The starting design is an 87-residue helical minibinder: SNYNLSKKDEEVLDQILSVIDYVEYLGKKLSPEEMAKEVYKNVDRKDIEELLKNVTKEDAAAYAREMMYDEKAIEKLYDALKEAAKQ

Its target is a DUF3870 domain-containing protein from Clostridia: MKRMDGRILVGGSAKPPKEVTVYQTMTVQLLIDTETNCIVETNFNLLSPLTQACLEELVNGYCLNDSLEPLFKEIKEKICLSTTGALIRAIKNAVERYKERALNLD

In silico complex, binder last:
């Protein structure tokens, strides 16, 4: 069981194209280290194990002190699925939730 | 931040961006006017019209740019959606 010390779990959602899934929402969970502001773990609902593993490799370890632009560019370049836009939007929304919480904790 | 979007307006923008995602996935290249038609086929017209009242072209483009959409393309789509609303 993972230790939650110094970490926050946040979620974000976005809609994938209706034509490619019966599911209406793509959801991501990010476990973020609040001391470093780096993503420790990433999970997406309803992804194949291969897609999940590829996204983990790109997203885990990314530090939110920097712009998300390099991360999103790499995802868009390397993850070529109908759901890629929704994955990026879900991550953006989760990071915004984290930033809102971090400001409130100050 | 440079913009404030209601939760509803964010949801409508998310739906519009999802239409773009699908068109791009299929490898289609649509004019702004053709894309606007696709958007109106897939997203509730009243929701689009409300979005256009509440959110400026610049704010919609800035929101989408943060998620790697082309800002200029979004601006052109916004104008096309507004023009199509008159019909």
């Amino acid at each position: 069981m993972k230790r939650m010390d110094g970490r926050i779990l946040v979620g974000g959602s976005a809609k994938p194209p209706k034509e490619v899934t019966v599911y209406q929402t793509m959801t991501v969970q990010l476990l973020i280290d609040t001391e470093t502001n780096c993503i420790v773990e990433t999970n997406f609902n309803l992804l194949s194990p291969l897609t999940q593993a590829c996204l983990e490799e790109l997203v885990n370890g990314y530090c939110l002190n920097d712009s998300l632009e390099p991360l999103f560019k790499e995802i868009k370049e390397k993850i070529c699925l109908s759901t890629t836009g929704a994955l990026i939007r879900a991550i953006k929304n989760a990071v915004e939730r984290y930033k809102e919480r971090a400001l409130n904790l100050d | 931040s440079n913009y404030n979007l209601s939760k509803k307006d964010e949801e409508v923008l998310d739906q519009i961006l999802s239409v773009i995602d699908y068109v791009e996935y299929l490898g289609k290249k649509l004019s702004p006017e053709e894309m606007a038609k696709e958007v109106y086929k897939n997203v509730d017209r009243k929701d689009i019209e409300e979005l256009l009242k509440n959110v400026t072209k610049e704010d919609a483009a800035a929101y989408a740019r943060e998620m790697m959409y082309d800002e200029k393309a979004i601006e052109k789509l916004y104008d096309a959606l507004k023009e199509a609303a008159k019909q």

The binder's first helix lies along a target loop, K15 to V20, and also reaches target L81, S82 and R89. Its fourth helix and the following loop meet the target helices that carry E69 to K76 and I88 to K92, while its second helix touches target K18.

All structures and binding effects here are computed, and none has been measured. Each mutant changes one binder residue in the template, the best design so far, and is compared with it.

## Mutant 1: R65F

Q: Classify R65F as affinity-enhancing, affinity-reducing or neutral toward the target.

A: Affinity-reducing, by prediction. Binder R65, on helix 4, forms a salt bridge with target E69. Phenylalanine has no charge to offer the carboxylate and finds no lasting contact of its own, which probably accounts for the loss. The template keeps R65.

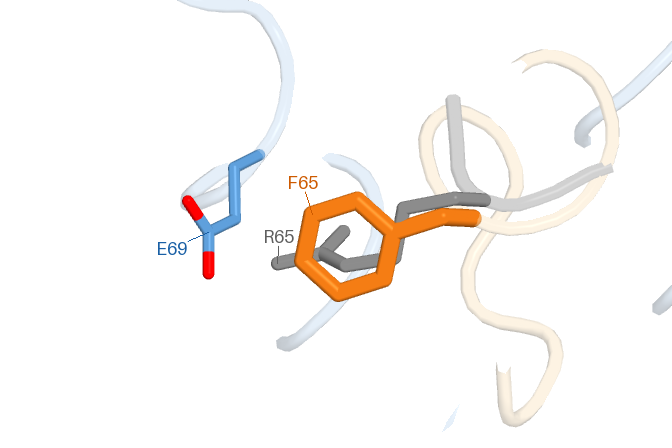
R65F beside target E69, with the old side chain gray, the new one orange and target residues blue. Each close-up shows one of several predicted models, with close polar atoms joined by dashes; the text counts only contacts that most of the models share.

## Mutant 2: Y25L

Q: Would Y25L hurt the binder's grip on the target?

A: Yes, it is predicted to weaken binding greatly. Binder Y25, on helix 1, rests against target L81 and S82, whereas the leucine mutant cannot be placed reliably on the target. Leucine is hydrophobic too, so this patch may need the reach and flat face of a ring. Y25 stays.

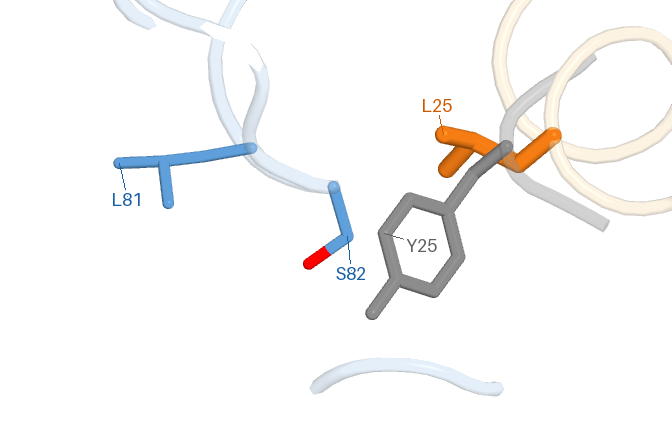
Y25L with target L81 and S82.

## Mutant 3: Y22W

Q: Rate Y22W as positive, negative or null for affinity.

A: Positive, the prediction says. Binder Y22, on helix 1, lies against target P17, E19 and V20. Tryptophan keeps all three and adds S82, suggesting that its larger ring spans the gap between two target loops. This mutant becomes the template.

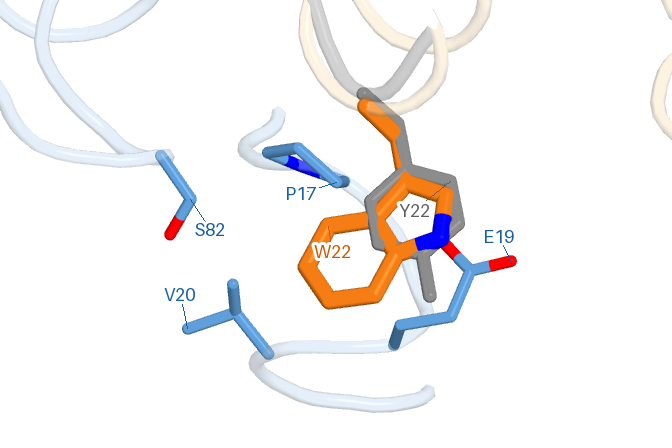
Y22W with target P17, E19, V20 and S82.

## Mutant 4: D14N

Q: Is D14N affinity-enhancing, affinity-reducing or neutral?

A: It is computed to be affinity-reducing. Binder D14, on helix 1, touches target A14 and K15, hydrogen-bonds to the K15 backbone and forms a salt bridge with R89. Asparagine merely leans on R89, and binder S18 trades its bond to the target P16 backbone for one to R89. Since the two side chains are similar in shape, the carboxylate seems to be what matters. D14 stays.

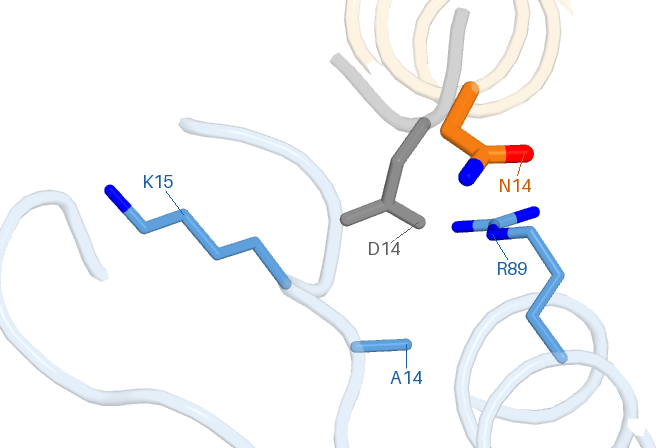
D14N with target A14, K15 and R89.

## Mutant 5: E10T

Q: Would E10T loosen the binder's hold?

A: No, predicted binding holds about steady. Neither glutamate nor threonine at this helix 1 position makes a lasting target contact. A close approach between two positive charges, binder K7 and target R97, disappears without evident benefit. The template is unchanged.

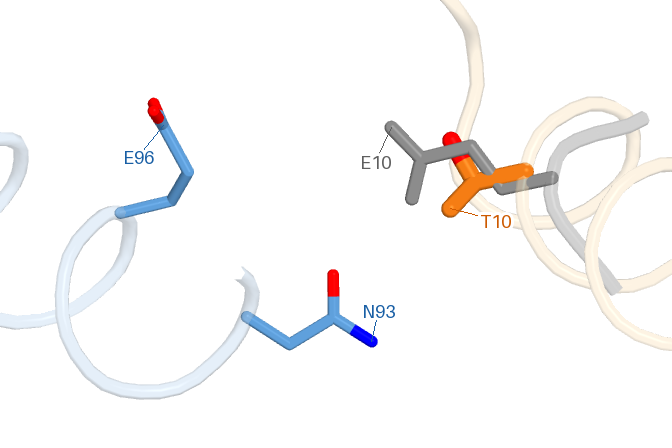
E10T near target N93 and E96.

## Mutant 6: D14F

Q: Is D14F positive, negative or null for affinity?

A: Strongly negative, as modelled. No dependable bound arrangement emerges. Phenylalanine can reproduce neither the aspartate's hydrogen bond to target K15 nor its salt bridge with R89, and its bulk may also crowd this polar site. The mutation is dropped.

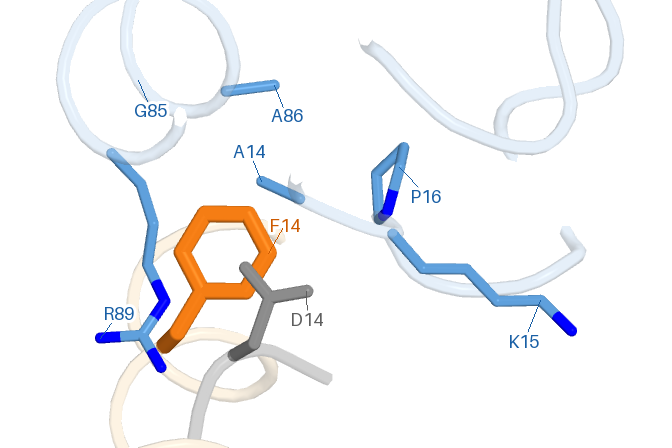
D14F with target A14, K15, P16, G85, A86 and R89.

## Mutant 7: S18D

Q: Classify S18D by its effect on affinity.

A: Sharply affinity-reducing, by prediction. Binder S18, on helix 1, hydrogen-bonds to the backbone of target K15 and P16. With aspartate, the binder's placement becomes uncertain. A likely reason is that the site suits a small hydroxyl, while aspartate is larger and cannot donate a hydrogen bond. S18 stays.

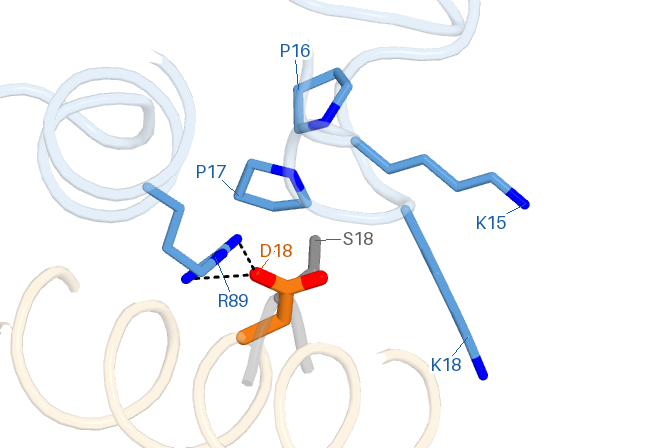
S18D with target K15 to K18 and R89.

## Mutant 8: D14P

Q: Would D14P hurt binding?

A: Yes, a large loss is predicted, and the complex has no trustworthy model. Proline removes the carboxylate that links target K15 and R89. Lacking a backbone NH, it may also distort helix 1. The template keeps D14.

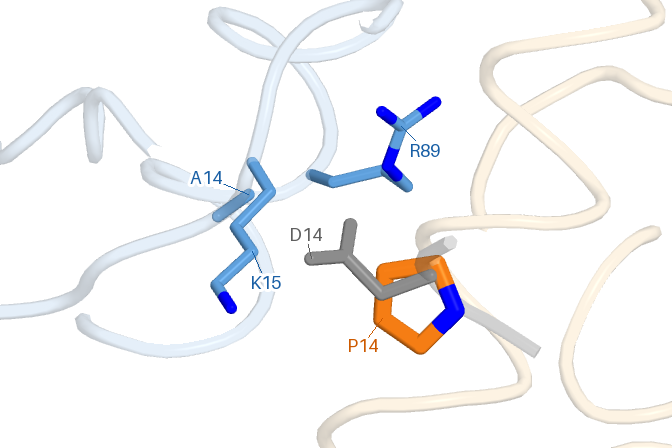
D14P with target A14, K15 and R89.

## Mutant 9: E10N

Q: Rate E10N as positive, negative or null for affinity.

A: Positive, as computed. Binder E10 has no lasting partner, and asparagine only grazes target N93. Binder K7 is again no longer close to target R97, but that also happens with E10T, which brings no gain. The contacts therefore leave the improvement largely unexplained. The template now carries E10N along with Y22W.

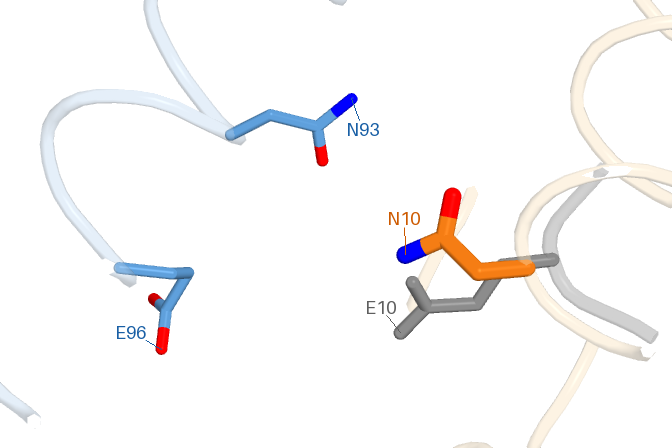
E10N near target N93 and E96.

## Mutant 10: D14A

Q: Does D14A enhance affinity, reduce it or leave it alone?

A: It is predicted to reduce it greatly. Alanine gives up the aspartate's contacts with target A14 and K15 and only brushes R89. Binder S18 again switches from the target P16 backbone to R89, and a new contact between binder M68 and target E69 does not compensate. Even a small, helix-friendly residue fares badly here, which points to the missing carboxylate as the shared problem at position 14. D14 stays.

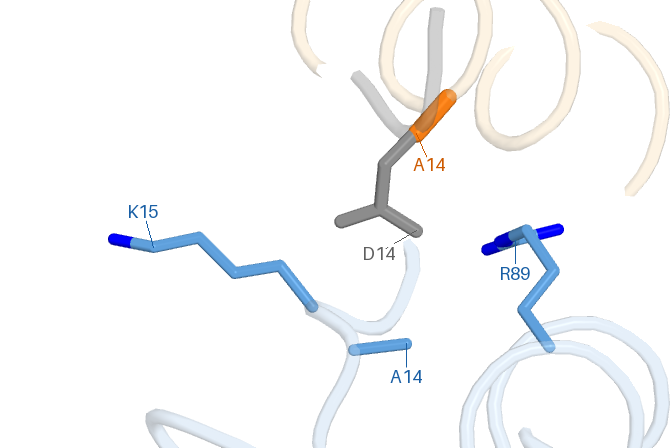
D14A with target A14, K15 and R89.

## Mutant 11: D21L

Q: Would D21L weaken the binder's grip?

A: Yes, severely, according to the prediction. Binder D21, two helical turns beyond D14, forms its own salt bridge with target R89. Leucine is roughly as large but uncharged, and its mutant finds no convincing position on the target. Loss of the charge pair is the likely cause. D21 stays.

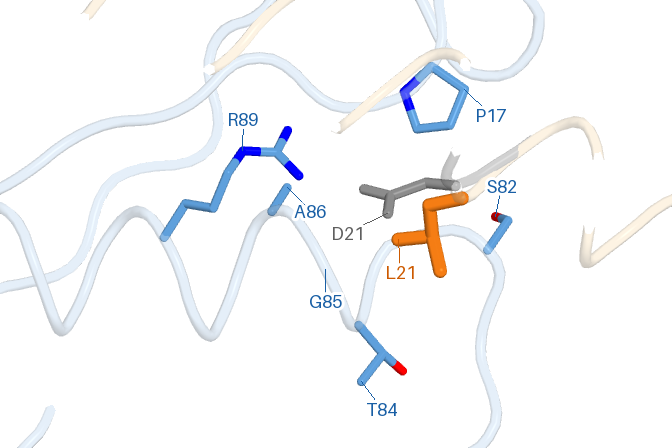
D21L, laid onto the template's pose, with target P17, S82, T84, G85, A86 and R89.

## Mutant 12: S18I

Q: Rate S18I as positive, negative or null for affinity.

A: Strongly negative, as modelled. Isoleucine replaces serine's backbone hydrogen bonds with packing against target P16, P17, G85, A86 and R89. Around it, binder D14 loses target A14 and K15, and binder D21 loses its salt bridge with R89. Binder D14 now presses on R89 and pairs with target K92, to which binder N10 also bonds. The extra bulk appears to displace a polar network worth more than the new contacts. S18 stays.

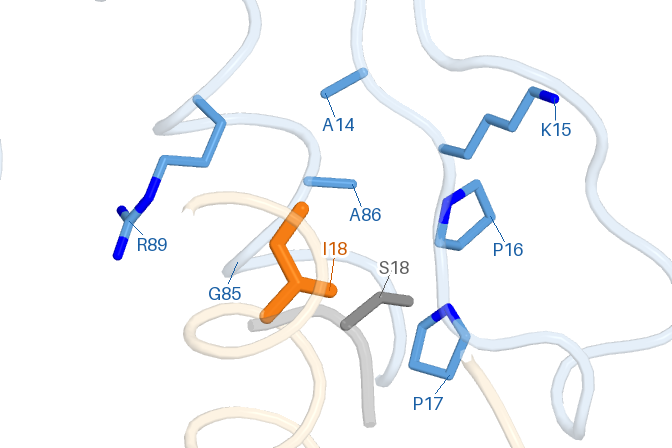
S18I with target A14 to P17, G85, A86 and R89.

## Mutant 13: Y25S

Q: Classify Y25S as affinity-enhancing, affinity-reducing or neutral.

A: Heavily affinity-reducing, by prediction. Serine hydrogen-bonds to target E19 but abandons L81 and S82. Binder W22 also loses target S82 and picks up K18, binder N42 alters its bond to K18, and binder M68 gains contact with target E69. As with leucine, the missing ring seems decisive, and it may also help seat W22. Y25 stays.

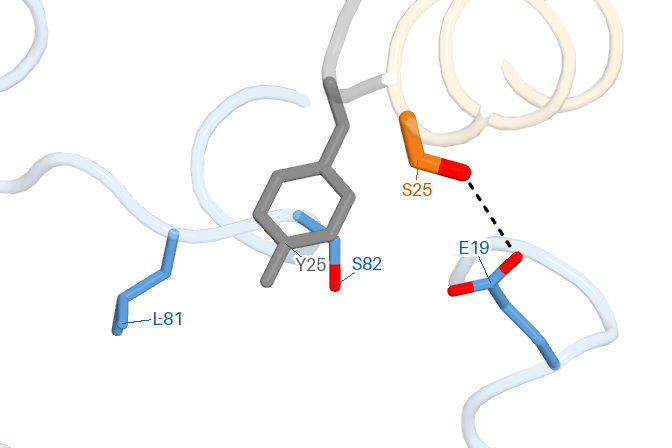
Y25S with target E19, L81 and S82.

## Mutant 14: D21A

Q: Would D21A cost the binder its hold?

A: It is expected to weaken binding greatly, with no reliable model of the bound state. Alanine, like leucine, cannot form the salt bridge with target R89. It is too small to crowd the site, so the lost carboxylate best explains both results. The template keeps D21.

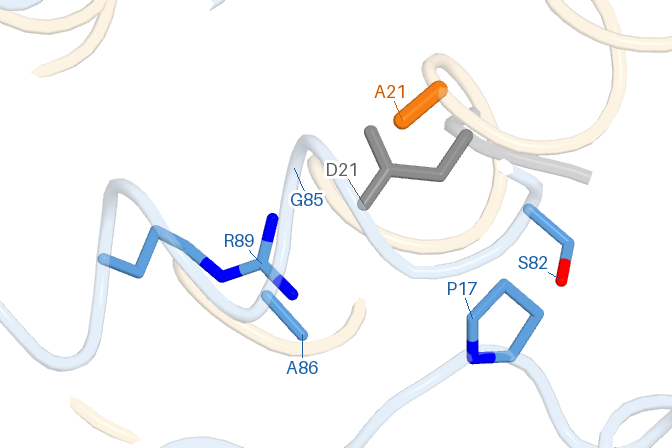
D21A with target P17, S82, G85, A86 and R89.

## Mutant 15: L17F

Q: Is L17F positive, negative or null for affinity?

A: Null, the prediction suggests. Leucine and phenylalanine both lie against target R89 from helix 1, and the ring reaches no new partner. Elsewhere, binder Q15 gains contact with target K15 and binder N42 changes how it bonds to K18, with little net effect. L17 stays.

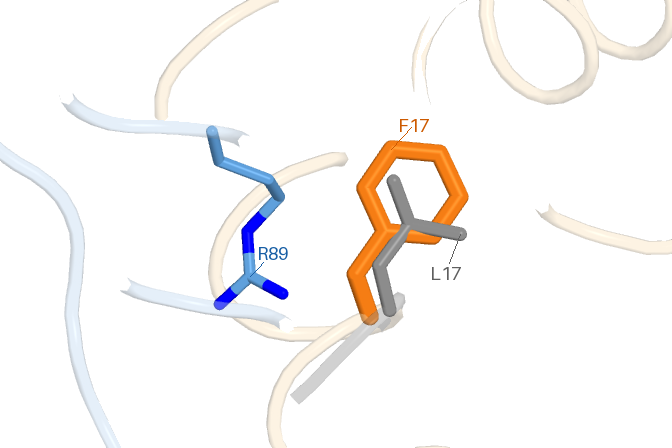
L17F beside target R89.

## Mutant 16: N42S

Q: Classify N42S by its effect on affinity.

A: Neutral, as computed. Binder N42, on helix 2, hydrogen-bonds to target K18 through its own backbone. Serine keeps that bond, which is probably why the swap matters so little. The template is unchanged.

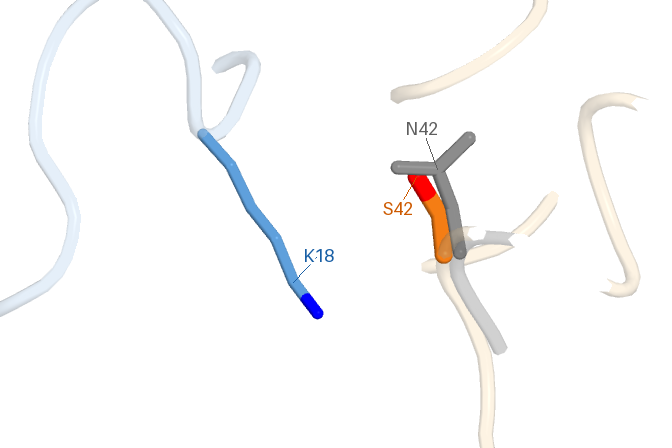
N42S beside target K18.

## What the target wants

The best design carries Y22W and E10N, has a confidently modelled interface and is predicted to bind far better than the start: SNYNLSKKDNEVLDQILSVIDWVEYLGKKLSPEEMAKEVYKNVDRKDIEELLKNVTKEDAAAYAREMMYDEKAIEKLYDALKEAAKQ

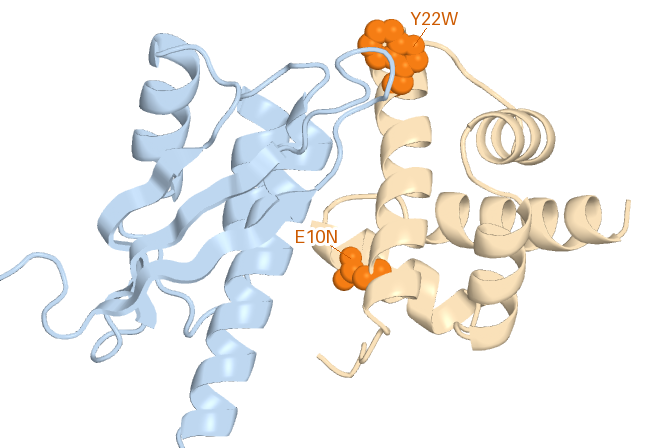
The final complex, with the target pale blue, the binder pale orange and the side chains that differ from the start as orange spheres.

The predictions favor a polar network on binder helix 1: aspartates at 14 and 21 to pair with target R89, and serine at 18 to bond to the backbone of target K15 and P16. Beside it they favor aromatic rings, with tryptophan at 22 reaching target P17, E19 and S82, and tyrosine at 25 covering L81 and S82.

On helix 4, arginine is preferred at 65, opposite target E69. Binder E66, M67, M68 and Y69 also contact the target's helices, but their preferences are untested. Asparagine is favored at 10 for unclear reasons, while position 17 tolerates phenylalanine and position 42 tolerates serine.

The predictions argue against removing the charge at 14, 21 or 65, enlarging the serine at 18, or giving up the ring at 25. Extra hydrophobic contact is no gain here when it displaces the bonds around target R89.